The target was the heavy-metal-associated domain-containing protein of Paeniroseomonas aquatica.

Target sequence: MATTLVRPLTFPLWEGPSDELSRFSEVGMVAFRIPNMRCGGCARSVTAALRGVAPASEIRVDMERHEVTVEGGADADALAFALRQAGFKGERLAA

Starting nanobody: DVQLVESGGGLVHPGGSLRLSCAASGRTLYVQEYGWFRQAPGKDREFVAAIRVRRGRTYYADSVQGRFTISRDNDKNSVYLQMNSLKPEDTAVYYCAAQEAVFDSFKPEYFHYWGRGTQVTVSS

The predicted pose of the binder on its target:
């Protein structure tokens, strides 16, 4: 029986295993779980808040896990504060 | 902040080819991914293809895999969709879109910036 789940559109957005293996080991990478980030509008608000702190950073959003990752050396406390000011509680993730 | 302008649409016979262009202007520094979506009459807007700004990784909907190629010219700040072996079911308005984060899926609500679209009609 053939299944249509072989290529979900969501599967390859991340850089695959190397992204997972290095999620928290790269200098300056900060990740949060944000339980109330549940829609596209929420994610855009989260992205805007983080962009205010880290204007040049790559921002990755996993809507299924309610997680966000910011690369590029921005301060984790400043990022967490920006999320709170926008109405989101970011639970810092560790390796 | 980001403006997207599509061009290159038109009428073509089945089996033919078209190349769509999307010119991006404005505050494009924050854009991390560009995409093409399409909407046929009476249907929802659906994902066609995407390209990451970093490293140029590409993604395609199953219905266009092997027939369409997305590419990007960094110097011209432009994104292209080469459409080969066109079929009547490819008839739709095609939209260029951009997002400032990389998401785990290609839903229209994740893309903040949209062009006005260009019509592609495949008819015998």

All structures and binding effects described here were computed predictions, not laboratory measurements.

The first candidate, containing V102I/F103Y/S105E in CDR3, was predicted to bind about as tightly as the starting nanobody, which remained the working design. I102 kept valine's backbone hydrogen bonds to target I59 and V61 and also reached target R60. Y103 lay against target A43, V61 and M63, as phenylalanine had, and added a backbone hydrogen bond with target R7. E105 exchanged a glancing contact with target L9 for contact with target V6.

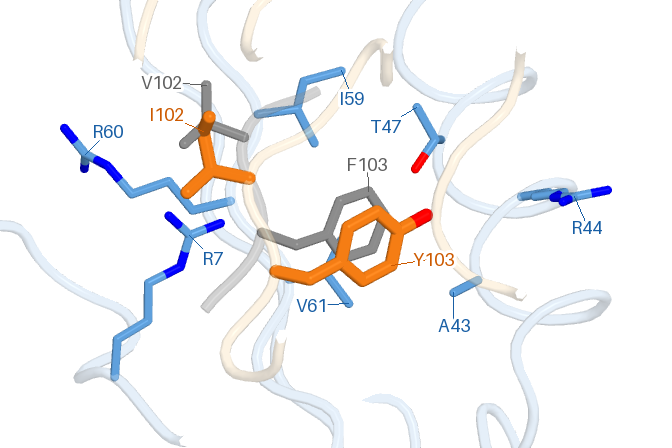
F103Y and V102I near target A43, I59, R60 and V61, with old side chains in gray, new ones in orange and target residues in blue. Only one of the repeated predictions is pictured each time, with dashes for its possible hydrogen bonds; a bond that most other predictions lack is treated as absent in the text.

All told, the Y30K/R55M/S105V variant bound more weakly in the prediction. Y30 in CDR1 had rested against target R51 and P55, whereas lysine found no lasting partner. Binder position 55 was free of the target before and after, and V105 gained contact with target T4 and V6. Losing the ring beside target R51 was a plausible cost.

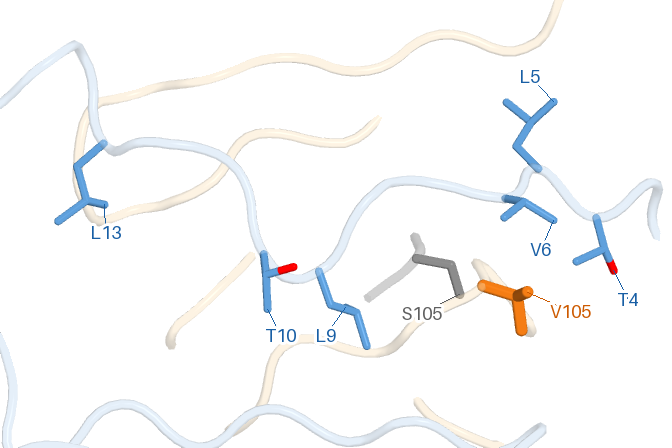
S105V with target T4, V6 and L9.

It seemed that Y59F/Y110N, when placed in the working design, was highly unfavorable to predicted binding. Neither residue at binder position 59 engaged the target, but Y110 in CDR3 had covered target G40 and M63, and the smaller, polar asparagine did not. The binder moved, and its R52 lost a salt bridge to target E58.

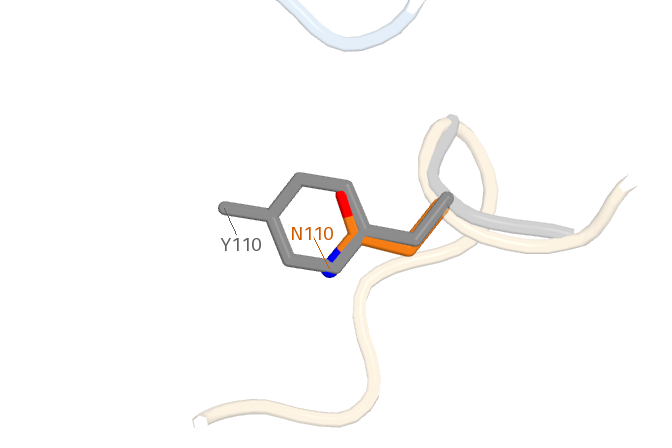
Y110N, with the old binder laid onto the new pose and no target residue near enough to draw.

The sequence containing R52T/V102I/D104T was predicted to bind more tightly and became the working design. T52 in CDR2 gave up the salt bridge to target E58 but removed a positive charge near target R60. I102 kept its backbone pairing and added contact with target E58 and R60. T104 stayed paired with target V61 and in contact with target D62, shedding aspartate's hydrogen bonds to target M63 and E64 along with a negative charge beside target D62 and E64. Relief of repulsion may have helped, though no substitution was tested alone.

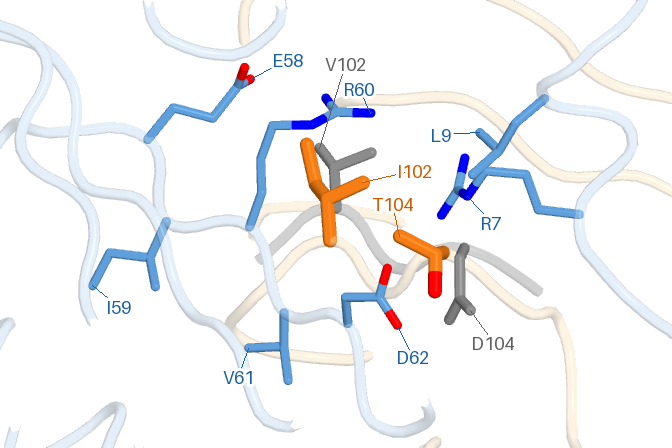
D104T and V102I along target E58, I59, R60, V61 and D62.

Overall, the Y59R/F103E/Y113N variant was modelled as binding far more weakly. F103 had sat against target A43, V61 and M63, while glutamate only grazed the latter two, and the binder shifted. Binder position 59 lost a faint contact with target R7, and position 113 had none to lose. A carboxylate probably suited this nonpolar patch poorly.

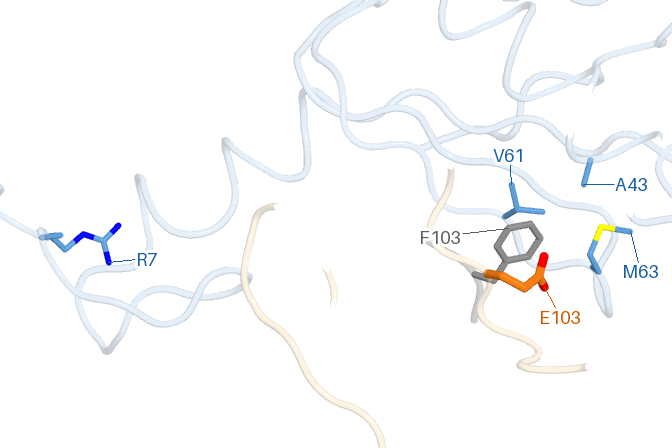
F103E with target A43, V61 and M63.

Placed in the working design, Y30W/Y110R appeared very unfavorable to predicted binding. R110 still touched target M63 and formed a salt bridge with target E64, but W30 lost tyrosine's contact with target R51. As the binder repositioned, its Q32 and A101 lost their packing against target E58 and I59, respectively. The new salt bridge apparently could not offset these losses.

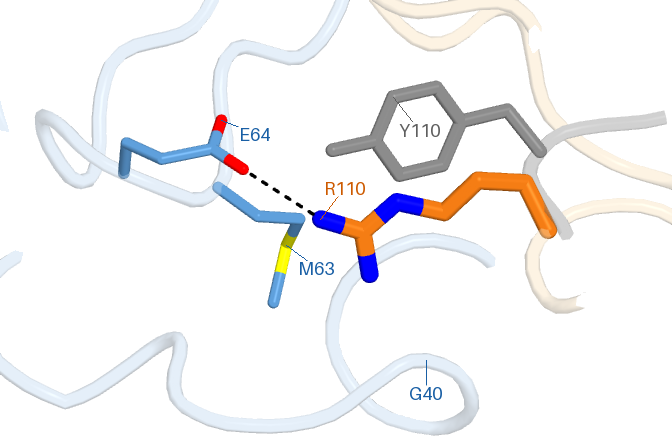
Y110R with target G40, M63 and E64.

The candidate containing F103L/S105T was predicted to bind much more loosely. Leucine retained target V61 but no longer reached target A43 or M63. T105 left target V6 and merely brushed target M63 and E64 in an altered pose. This suggested that binder position 103 needed the breadth of an aromatic ring as well as nonpolar character.

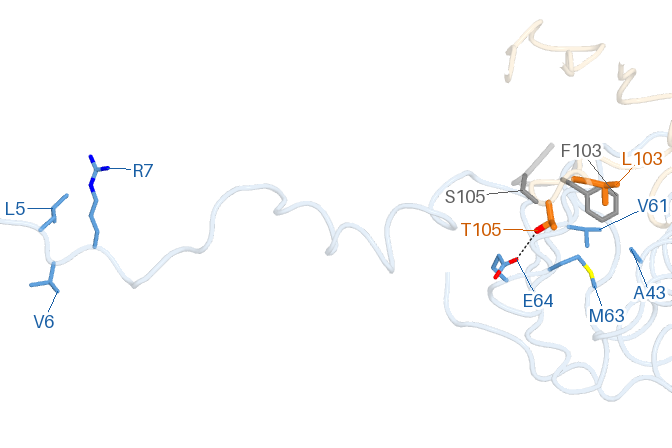
F103L and S105T near target V6, A43, V61, M63 and E64.

All told, the R55N/F106S variant had weaker computed binding. In the working design, R55 of CDR2 had come to form salt bridges with target E58 and E71, which neutral asparagine could not keep. S106 replaced phenylalanine's contact with target R7 by a backbone hydrogen bond to target L5. Either loss could have mattered.

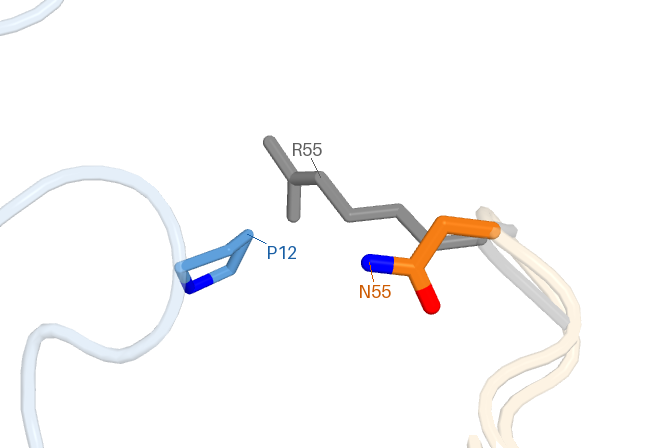
R55N near target P12, with the old binder laid onto the new pose.

It seemed that S105E/F106H favored predicted binding, and both substitutions were carried forward. S105 and F106 had touched target V6 and R7. Afterward, H106 had no stable partner, and E105 lay against target E64 despite their shared charge. The binder settled differently, and its T104 gained a hydrogen bond to the backbone of target V61. That may have contributed, but the substituted residues' own contacts did not explain the gain.

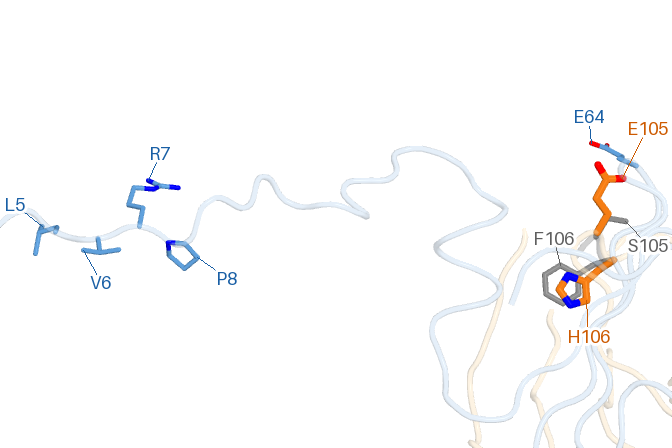
S105E and F106H with target V6, R7 and E64.

The sequence containing Q32D/I102V/H112D was expected to bind more loosely. Q32 in CDR1 had hydrogen-bonded to the backbone of target S57 and I59. Aspartate, shorter and lacking an amide donor, paired with target R51 instead. V102 lost contact with target E58 and the backbone bond to target I59 as the binder moved. D112 added a salt bridge to target R44, which histidine had simply touched, but the poorer hold on the target strand probably outweighed the new charge pairs.

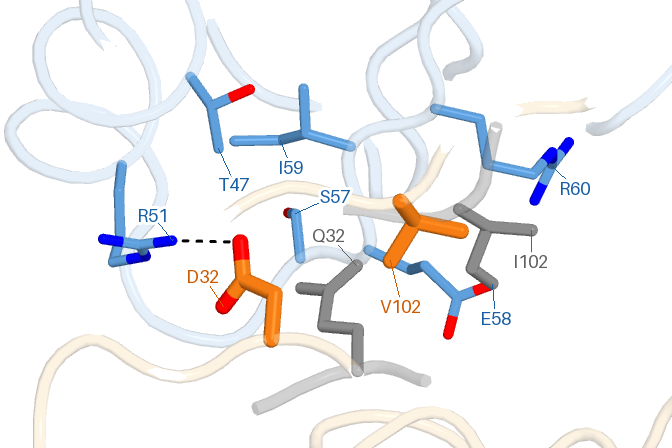
I102V and Q32D with target R51, S57, E58, I59 and R60.

On balance, the V31I/F103Y variant bound about the same in the prediction and was not adopted. Binder position 31 stayed out of the interface. Y103 covered target A43, V61 and M63 just as phenylalanine had, so the added hydroxyl appeared to be tolerated.

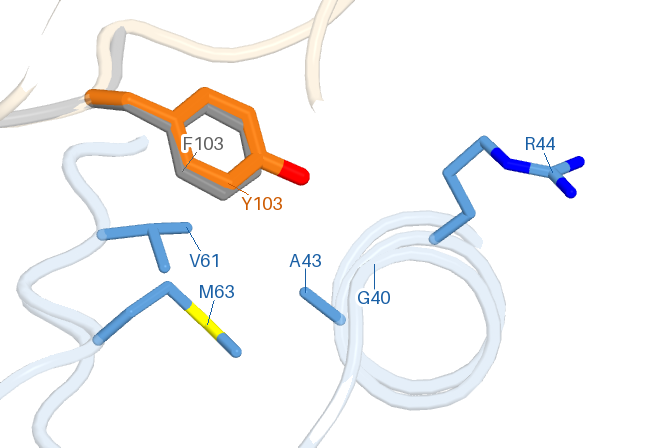
F103Y against target A43, V61 and M63.

When introduced into the working design, Q32L/E105S/H112D looked unfavorable to modelled binding. Leucine lay against target E58 and I59, but its side chain could not reproduce glutamine's hydrogen bonds. S105 lost contact with target E64, and binder T104 lost its added bond to target V61. D112 again formed a salt bridge with target R44, without rescuing the candidate.

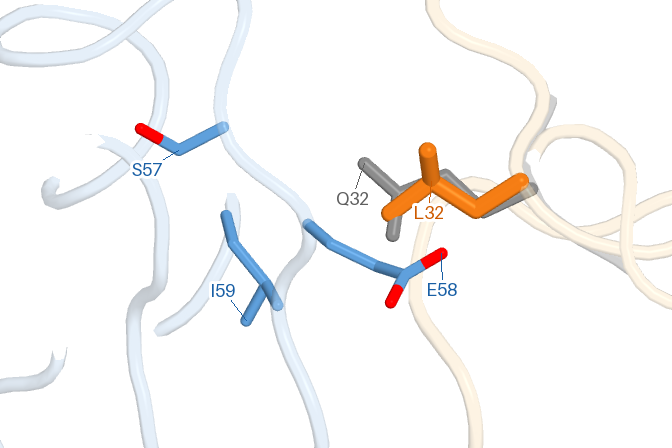
Q32L beside target S57, E58 and I59.

The sequence containing R54H/E100P/Y110I was predicted to bind far more loosely. Its placement on the target was too uncertain to read new contacts. Beforehand, R54 had bonded to the backbone of target A56 and paired with target E71, E100 had paired with target R51, and Y110 had covered target G40 and M63. Proline might also have distorted CDR3, but these effects could not be separated.

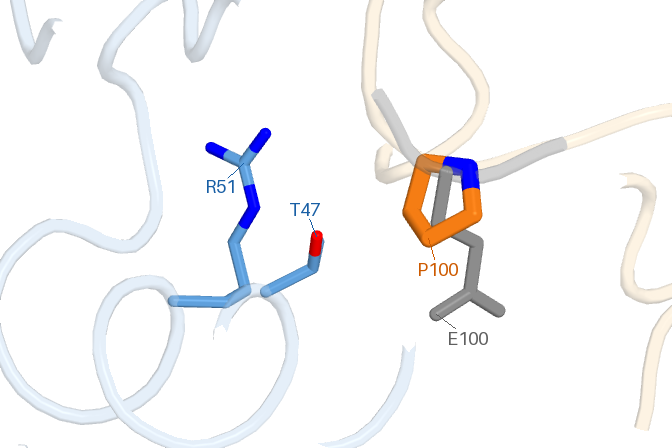
E100P with target T47 and R51.

Taken together, Y30W/Q32N gave weaker predicted binding. This time tryptophan preserved the contact with target R51. N32 kept the hydrogen bond to target I59 and gained one to target R51, but lost the bond to target S57. The shorter amide may have fitted the strand less well, although the bulkier ring could also have been responsible.

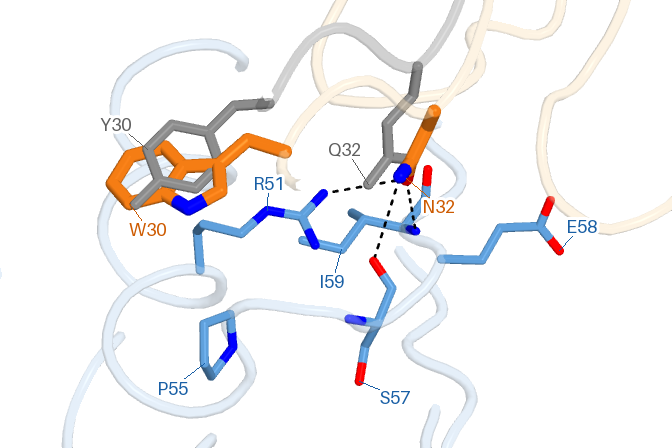
Q32N and Y30W with target R51, S57, E58 and I59.

It seemed that Q99A/F103Y/H112D was favorable to computed binding, and this candidate became the working design. Binder position 99 made no lasting contact in either form, and Y103 retained target A43, V61 and M63. D112 turned histidine's contact with target R44 into a salt bridge, now with binder Q32 intact, unlike the earlier candidates carrying H112D. That bridge was a plausible source of the gain, though an indirect effect of Q99A or a contribution from F103Y remained possible.

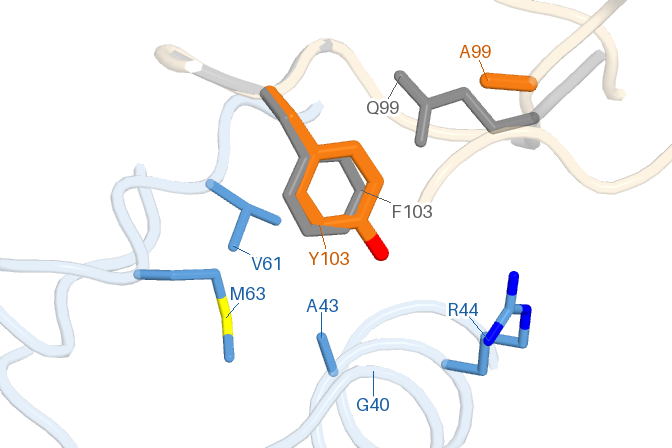
F103Y and Q99A near target A43, R44, V61 and M63.

The candidate containing A101V/D112E was predicted to bind more loosely. E112 preserved the salt bridge with target R44. A101 had rested on target I59, whereas the branched valine met target A43, R44 and V61. Binder Y30 lost target R51, and binder Q32 lost target S57 and E58, hinting that extra bulk in CDR3 disturbed CDR1.

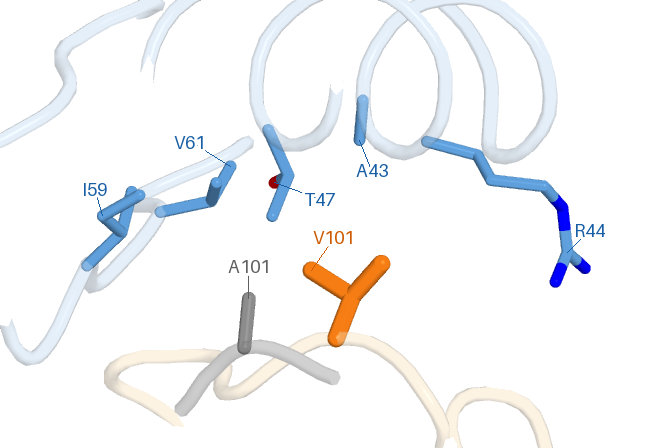
A101V among target A43, R44, I59 and V61.

All told, the Y30F/R54P/Y103F variant was modelled as binding more weakly. F30 did not maintain tyrosine's contact with target R51. P54 still touched target E58 but lost arginine's hydrogen bond to target A56, and binder Q32 lost its bonds to target S57 and I59. F103 kept the same partners as tyrosine, making the CDR1 and CDR2 substitutions the likelier causes.

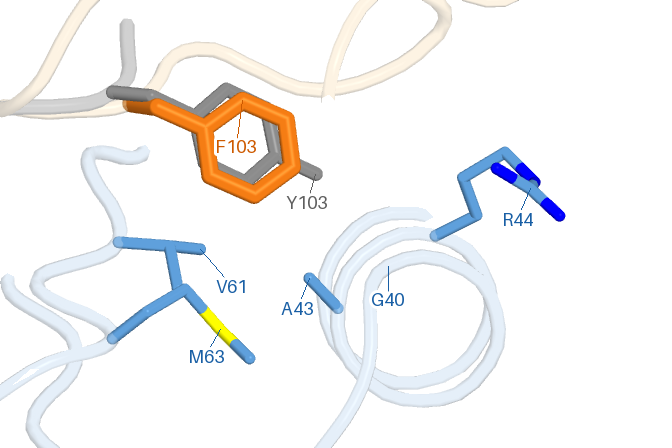
Y103F with target A43, V61 and M63.

The best design carried R52T/Q99A/V102I/F103Y/D104T/S105E/F106H/H112D. It was predicted to bind far better than the starting nanobody, with a confidently modelled interface.

Final sequence: DVQLVESGGGLVHPGGSLRLSCAASGRTLYVQEYGWFRQAPGKDREFVAAITVRRGRTYYADSVQGRFTISRDNDKNSVYLQMNSLKPEDTAVYYCAAAEAIYTEHKPEYFDYWGRGTQVTVSS

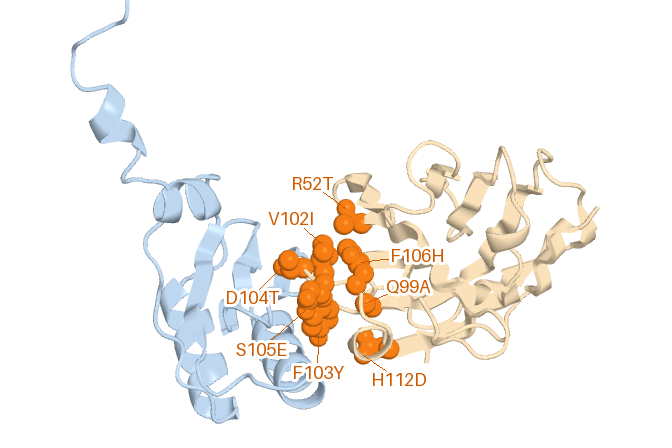
The whole final complex, with the target in pale blue, the binder in pale orange and side chains differing from the start as orange spheres.

The predictions favored a binder whose CDR3 backbone, at positions 102 and 104, paired with the target strand at I59 and V61. The preferred stretch had a small alanine at 101, isoleucine at 102, tyrosine or phenylalanine at 103 to span target A43, V61 and M63, and neutral threonine at 104 beside acidic target D62. Around it, they favored binder Q32 for bonding to the target backbone, Y30 against target R51 and Y110 against target M63. Useful charges appeared to be acidic binder residues at 100 and 112, facing target R51 and R44, and arginines at binder 54 and 55, near target E58 and E71. Binder E105 and H106 were favored together for unclear reasons.

Because substitutions always came in groups, these preferences were inferences. The changes to avoid, as predicted, were removing the rings at binder positions 30, 103 or 110, replacing Q32, enlarging A101, and introducing proline at 54 or 100. New salt bridges did not improve predicted binding when they came with a poorer hold on the target strand.